The target is a CesT family type III secretion system chaperone from Oxalobacteraceae.

Target sequence: MPKNIRLLLETRGVSVRECLRTDGRYSLAYDGGRLDVYPLAGGRLVLETMLAELPTETSQRRVMLESALRYSTSQMKIRQDTLAQTPAADALVLQCELDSTASLLDMEASVSQFLNAAERWRRVLRPTQKSESVPWQR

Starting minibinder sequence: MKRFYELSIKWKDGSEGSVRLYVEADDEKELEFIKNIMASIARLLRDDVDELILRTSDGETTVIPVD

The predicted pose of the binder on its target:
Amino acid sequence: MPKNIRLLLETRGVSVRECLRTDGRYSLAYDGGRLDVYPLAGGRLVLETMLAELPTETSQRRVMLESALRYSTSQMKIRQDTLAQTPAADALVLQCELDSTASLLDMEASVSQFLNAAERWRRVLRPTQKSESVPWQR
Amino acid sequence: MKRFYELSIKWKDGSEGSVRLYVEADDEKELEFIKNIMASIARLLRDDVDELILRTSDGETTVIPVD
Repeated sequence: MPKNIRLLLETRGVSVRECLRTDGRYSLAYDGGRLDVYPLAGGRLVLETMLAELPTETSQRRVMLESALRYSTSQMKIRQDTLAQTPAADALVLQCELDSTASLLDMEASVSQFLNAAERWRRVLRPTQKSESVPWQR
Repeated sequence: MKRFYELSIKWKDGSEGSVRLYVEADDEKELEFIKNIMASIARLLRDDVDELILRTSDGETTVIPVD
């Protein structure tokens, strides 16, 4: 496990062993969801968070994909975050790579910026709900 | 089985961005939909776009036409 990810987790009072999942990722819960962290070769780290489940109904799925692709393209030259699907193609995630040599303070700032970007993504991807829930039962 | 695809825009300023997608092996309609959307977006931004590129997980690279 990279030193910088251990330091980040321990600064937050989180045991590295308690965050390690069976898939080899370190997963933290926060108010907006879960943040996954995992290493890549060459001393890089990936941050990943779920943005939305993809609908199974074709029309709704295509609306979300179009919105995601349009927003991703608008952000490509501004941010290093990358839109991706999960391998099961049932969700969209946001990913970014960090240099593991970043200071703890800079790494924490990068995580905050990433989570803020994820929240903006979730607002873009949120369907305008008219029928997802039945708000009144009577 | 889903196949990995990466759609990339090479911008005229030399930068590049991409999205990573997984599509069912036999769901050519969804892949074609995604390609058409990216091509439509690139066409709207043609003054800034150099190429739209599709890469597959087996390393094949295809340039998607943008008029």

All structures and effects here are computed rather than measured, with each effect reflecting how a structure prediction model rates the interface.

We begin with E30Y/I41W, a pair of mutations in the binder's first helix. Glu30 forms a salt bridge with the target's Arg61 and rests against Leu65, while the binder's Ile41 lies against target residues Leu69, Arg70 and Thr73. Predicted affinity decreases sharply, and we keep the starting design as the parent sequence. The variant cannot be placed reliably on the target, so we have no new contacts to read. Losing a charge pair could hurt, and so could forcing in a bulky indole, but we cannot separate the two.

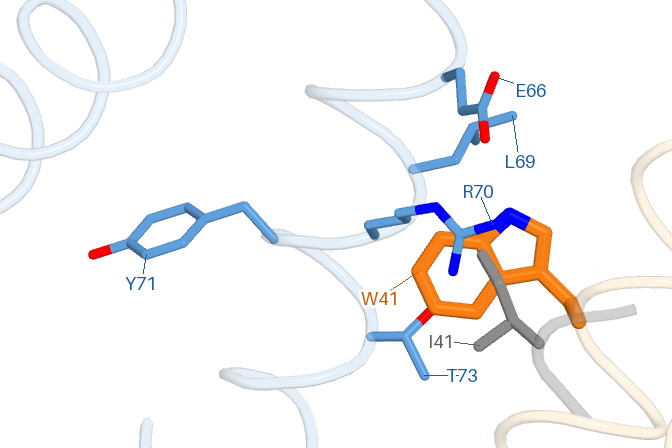
I41W is overlaid on the earlier design's pose near target residues Leu69, Arg70 and Thr73, with the old side chain in gray, the new one in orange and the target's residues in blue. Each close-up shows one of several predicted models, with close polar atoms joined by dashes; the text goes by what most predictions agree on, which may be fewer bonds.

Round two brings W11F/A39L. Trp11, on the binder's first strand, touches the target's Thr73, Met76 and Lys77, whereas Ala39 in the binder's helix has no stable partner on the target. Predicted affinity increases, and both mutations enter the parent sequence. Phe11 stays against Met76 and Lys77 but lets go of Thr73, and Leu39 still makes no lasting contact. The binder's Arg20 also picks up the target's Thr82. The smaller ring may fit better, or the leucine may steady the binder's own fold, so neither gets sole credit.

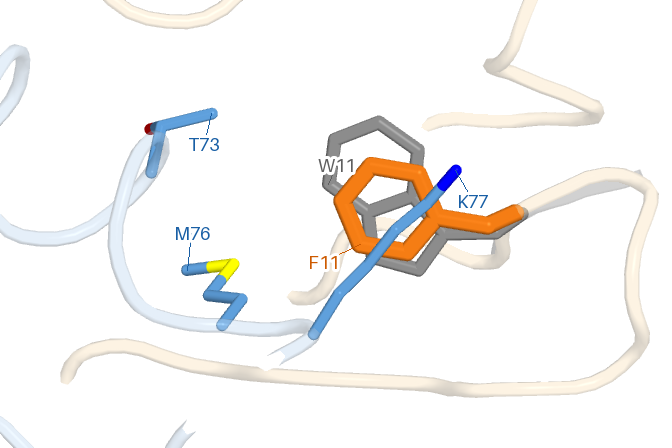
W11F is shown with the target's Thr73, Met76 and Lys77.

Next comes Y22L/I41K. Tyr22, on the binder's second strand, lies along the target's Gln85, Thr86 and Pro87, and its backbone hydrogen-bonds to Gln85. Ile41 still faces the target's Leu69, Arg70 and Thr73. The result is a large decrease in predicted affinity, and we drop the pair. No trustworthy arrangement of the complex emerges. Leucine lacks the ring's broad surface, and lysine would bring positive charge near Arg70, so either could contribute.

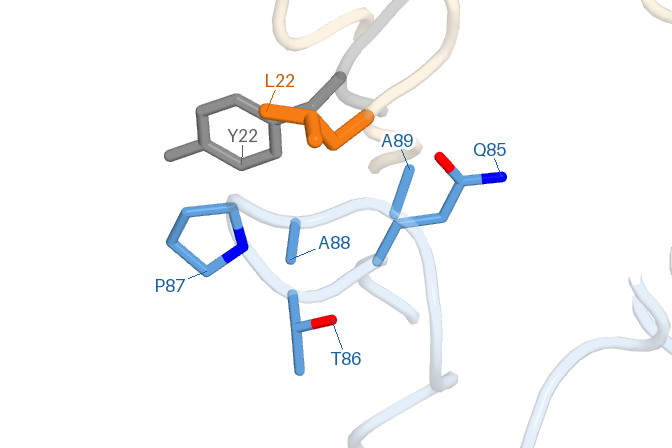
Y22L appears beside the target segment from Gln85 to Ala89.

Round four is I41N alone, putting a small polar amide where isoleucine meets the target's Leu69, Arg70 and Thr73. Here predicted affinity increases, so Asn41 joins Phe11 and Leu39 in the parent sequence. The asparagine hydrogen-bonds to the backbone of Leu69 and keeps touching Thr73, although the binder's Ile34 loses the target's Leu65. A plausible reading is that this partly polar patch of target helix is well suited to a neutral amide.

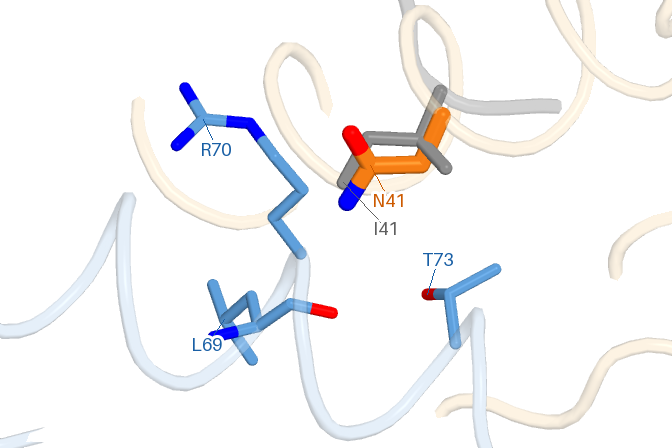
I41N is drawn with Leu69, Arg70 and Thr73 of the target.

Now take G17R, on the binder's second strand, where glycine only grazes the target's Met76. Predicted affinity decreases, and glycine stays. The arginine does reach the target, hydrogen-bonding to the backbone at Met76 and Arg79 and leaning on Met76 and Gln80. Elsewhere, the binder's Ile34 and Leu45 gain the target's Leu69 and Thr73 respectively, while the binder's Ile9 loses Thr73. So new contacts need not mean a better design. Making room for a side chain here may disturb the neighboring packing.

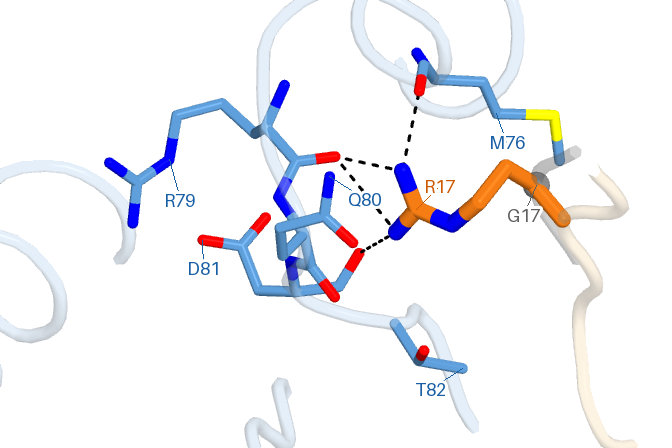
G17R is shown among target residues including Met76, Arg79 and Gln80.

Round six combines S18G/I37T. Ser18, on the same strand, skims the target's Ser72, Met76, Thr82 and Leu83, and Ile37 in the binder's helix presses on the target's Glu66 and Leu69. We see a decrease in predicted affinity, and neither mutation is kept. Both positions retain their partners, so the contacts do not explain it. Glycine might loosen the strand, or threonine might offer Leu69 too little nonpolar surface.

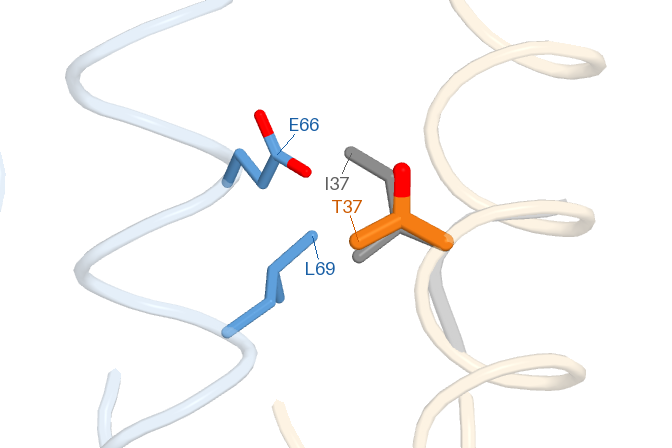
I37T faces the target's Glu66 and Leu69.

With F33P/L45M, both mutations fall in the binder's helix. Phe33 lies against the target's Arg62, and Leu45 hardly reaches the target's Thr73. Predicted affinity decreases steeply, leaving the parent sequence as it is. Pro33 still touches Arg62, and Met45 now settles on Thr73. Despite some gains elsewhere, the binder's Asp13 loses its salt bridge to the target's Lys77, and the binder's Arg20 comes away from the target's Thr82. Proline is the natural suspect because it interrupts helical hydrogen bonding, but this round does not isolate it.

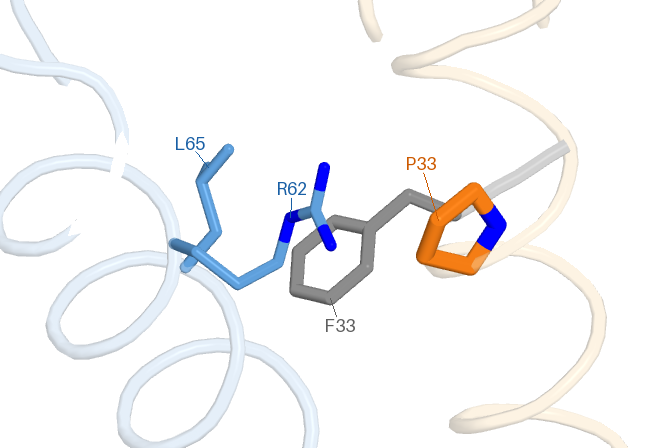
F33P is seen next to Arg62 and Leu65 of the target.

Round eight, Y22W, enlarges the binder ring that covers the target's Gln85, Thr86 and Pro87. Predicted affinity is essentially unchanged, and the parent sequence retains tyrosine. Tryptophan covers the same residues and preserves the backbone hydrogen bond to Gln85, while the binder's Ile34 gains the target's Leu69. This suggests that a flat aromatic face is what counts here, with no special need for the tyrosine hydroxyl.

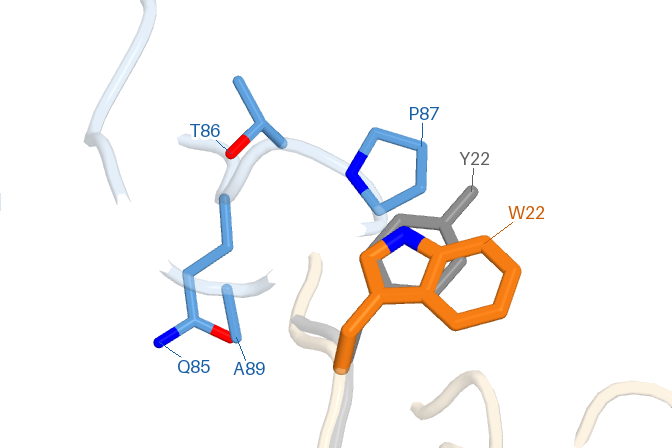
Y22W is shown alongside the target's Gln85, Thr86 and Pro87.

We turn to F11Y/G17L. The binder's Phe11 sits against the target's Met76 and Lys77, and its Gly17 just brushes that same methionine. There is a large decrease in predicted affinity, and the pair is set aside. The binder's position becomes too uncertain for us to assign contacts. A hydroxyl and a branched side chain arriving together near Met76 could crowd the site, though the share of each is unknown.

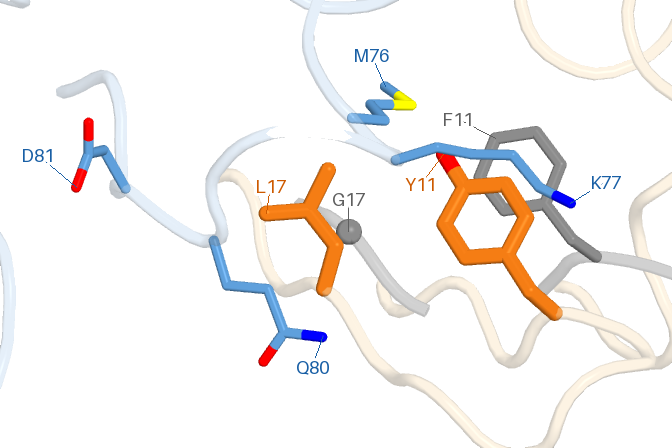
F11Y/G17L is drawn with target residues Met76, Lys77, Gln80 and Asp81.

Round ten is R20M, on the binder's second strand. The backbone of Arg20 pairs with the target strand at Leu83 and Gln85. The residue also lies over the target's Thr82 and Ala84, hydrogen-bonds to Gln95 and forms a salt bridge with Glu97. Predicted affinity holds about level, and arginine remains. Methionine keeps the strand pairing and the packing while giving up the links to Gln95 and Glu97. Those polar links apparently add little, perhaps because water competes well for them.

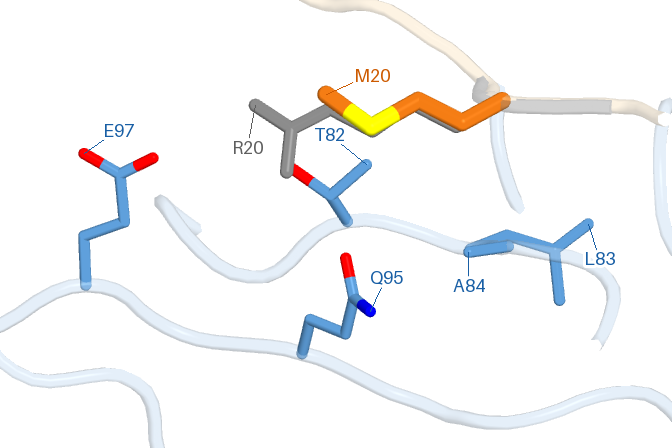
R20M appears with the target's Thr82, Leu83, Ala84, Gln95 and Glu97.

Then we have Y22L by itself, removing the binder ring that lies along the target's Gln85, Thr86 and Pro87. This time predicted affinity decreases, and the mutation is not carried forward. Leucine reaches Thr86 and Pro87 but loses both the packing and the backbone hydrogen bond with Gln85. The binder's Lys2 also slips off the target's Ala88. The ring probably helps seat this part of the strand, which would explain how a side-chain change can cost a backbone interaction.

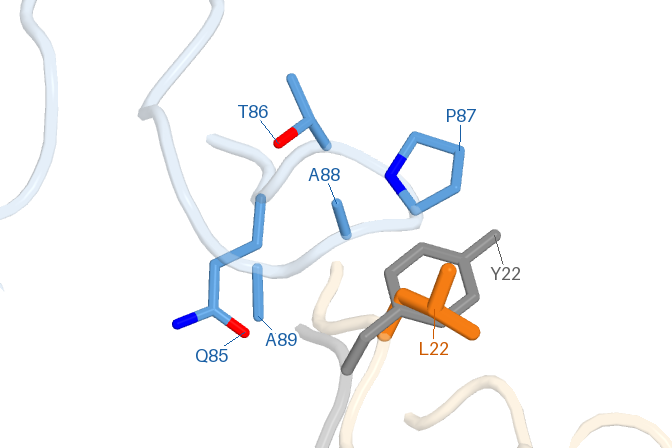
Y22L is shown near Gln85, Thr86, Pro87 and Ala88 of the target.

Round twelve pairs R20I/N41Q. Arg20 has its strand pairing, its packing and its polar links to the target's Gln95 and Glu97. Asn41 bonds to the backbone of the target's Leu69 and touches Thr73. We find no clear change in predicted affinity, so the parent sequence stands. Ile20 behaves like methionine, keeping only the pairing and packing. Gln41 rests on the target's Arg70 and Thr73 without the hydrogen bond, while the binder's Ile34 gains Leu69 and its Ile9 loses Thr73. Unless the mutations offset each other, a neutral amide at position 41 may matter more than that particular bond.

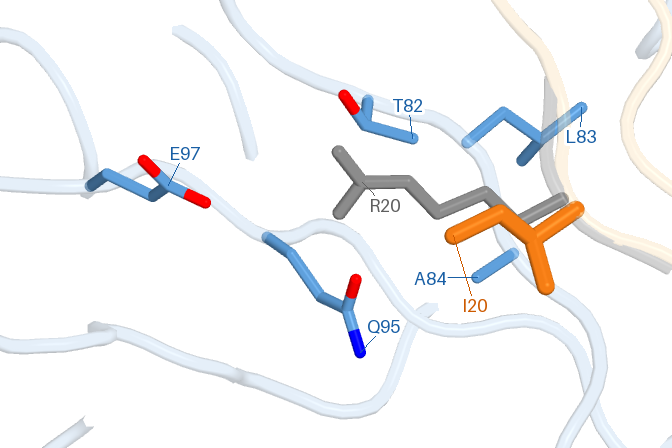
R20I is drawn with target residues Thr82, Ala84, Gln95 and Glu97.

Back in the binder's helix, consider E30R/F33H. Glu30 pairs with the charge of the target's Arg61, and Phe33 leans on the target's Arg62. Predicted affinity decreases greatly, and both mutations are discarded. The prediction offers no dependable placement for the binder. Repulsion between Arg30 and the target's arginines is a reasonable guess, but the smaller, more polar histidine could also be responsible.

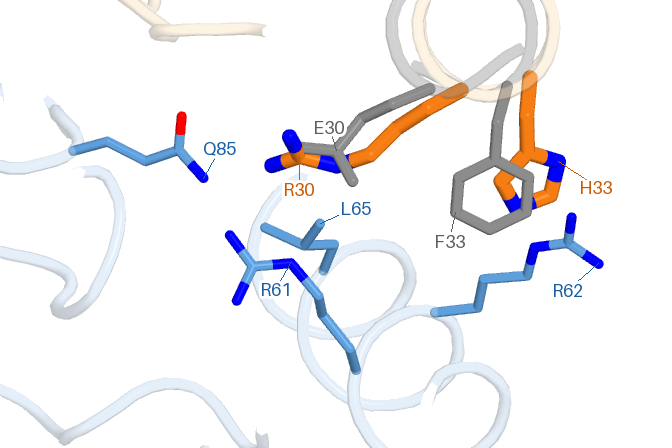
E30R/F33H is shown with the target's Arg61, Arg62 and Leu65.

In round fourteen the mutations are Y22L/L45D. They replace the binder's ring over the target's Gln85 to Pro87 and a helix leucine that scarcely meets the target's Thr73. The decrease in predicted affinity is large, and we stay with the parent sequence. Leu22 holds only Pro87, and the binder's Lys2 loses the target's Ala88 and Ala89. Asp45 forms a salt bridge with the target's Arg70, and the binder's helix gains other contacts too. Since Y22L alone costs less, the aspartate seems to add a penalty, possibly by shifting the helix or weakening the fold.

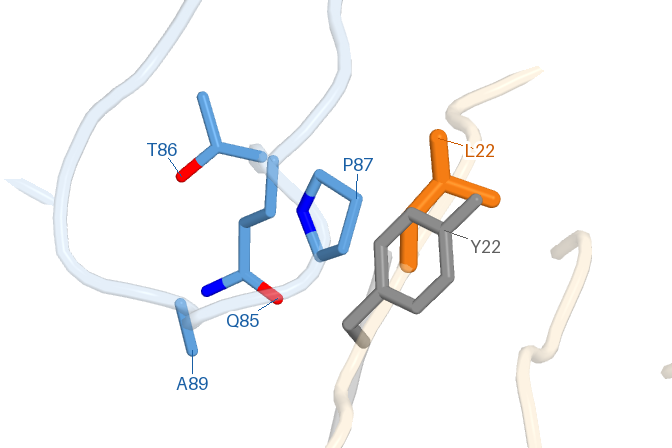
Y22L is seen beside target residues Gln85, Thr86, Pro87 and Ala89.

L21Y/Y22K changes neighbors on the binder's second strand. Both touch the target's Gln85, and Tyr22 extends over Thr86 and Pro87. Predicted affinity decreases by a wide margin, so neither is adopted. Tyr21 still meets Gln85, but Lys22 keeps only Pro87 and loses the backbone hydrogen bond. Among other shifts, the binder's Lys2 again leaves the target's Ala88 and Ala89. This fits a need for a ring at position 22, although extra bulk at 21 may contribute.

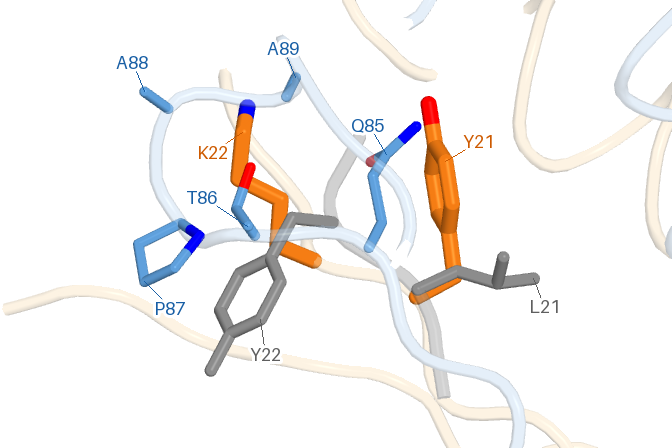
L21Y/Y22K appears along the target segment from Gln85 to Ala89.

Round sixteen, G17H, places a ring where the binder's glycine lightly touches the target's Met76. Predicted affinity decreases, and the parent sequence keeps glycine. Histidine hydrogen-bonds to the target's Ser72, through both backbone and side chain, and nestles against Ser72, Thr73 and Met76. The binder's helix gains some packing, but its Ile9 loses Thr73 and Met76, and its Phe11 loses the target's Lys77. As with arginine, the added side chain seems to make its contacts at the first strand's expense.

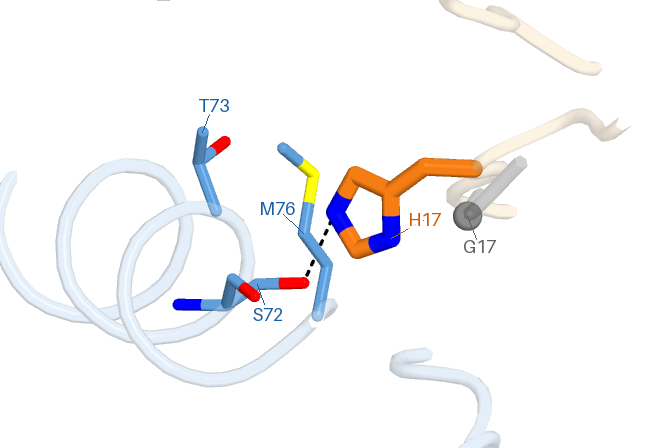
G17H is shown with Ser72, Thr73 and Met76 of the target.

Next door, S18A removes the hydroxyl from a binder serine that has only glancing contact with the target's Ser72, Met76, Thr82 and Leu83. Predicted affinity stays about the same, and serine is retained. Alanine skims the same residues, so the hydroxyl looks dispensable. The earlier loss with S18G/I37T therefore more likely comes from glycine's flexibility, from Thr37, or from both.

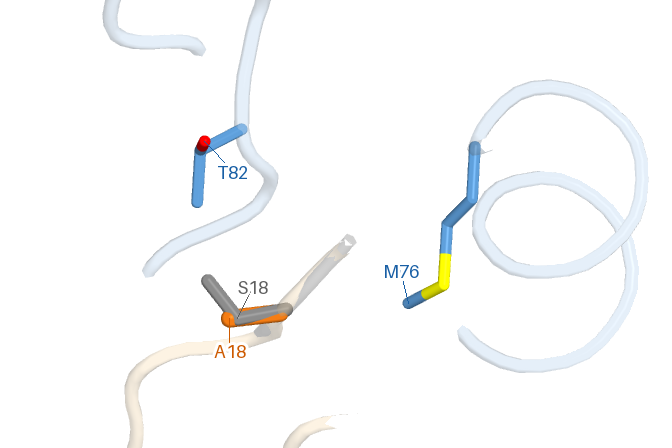
S18A is drawn near the target's Met76 and Thr82.

The best design overall is the one from round four, carrying W11F/A39L/I41N. Its predicted affinity is far above that of the starting design, and its interface is modelled with confidence.

Final sequence: MKRFYELSIKFKDGSEGSVRLYVEADDEKELEFIKNIMLSNARLLRDDVDELILRTSDGETTVIPVD

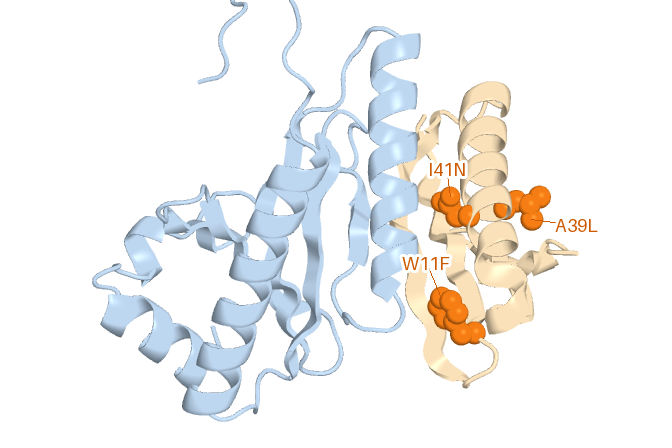
The whole final complex is shown with the target in pale blue, the binder in pale orange and the side chains changed by W11F/A39L/I41N as orange spheres.

So what does this target want from a binder? The predictions favor a strand whose backbone, at binder position 20, pairs with the target's Leu83 and Gln85. The side chain there can be arginine, methionine or apparently isoleucine, all of which cover the target's Thr82 and Ala84. Binder position 22 calls for an aromatic ring, tyrosine or tryptophan, along the target's Gln85 to Pro87. Around the target's Met76, the favored binder has Ile9, Phe11 and a glycine at 17, with serine or alanine at 18 and Asp13 paired to the target's Lys77.

On the binder's helix, the predictions favor a neutral amide at 41 near the target's Thr73. The best design also keeps nonpolar Ile37 and Met38 on the target's Leu69, and acidic Glu30 and aromatic Phe33 opposite the target's Arg61 and Arg62, though none of these is tested alone.

The predictions argue most directly against adding a large side chain at binder position 17 or removing the ring at 22, and any new contact has to be weighed against the packing it displaces. On the weaker evidence of paired mutations, they also discourage proline in the binder's helix, loss of the acid at 30, tryptophan or lysine at 41, and aspartate at 45.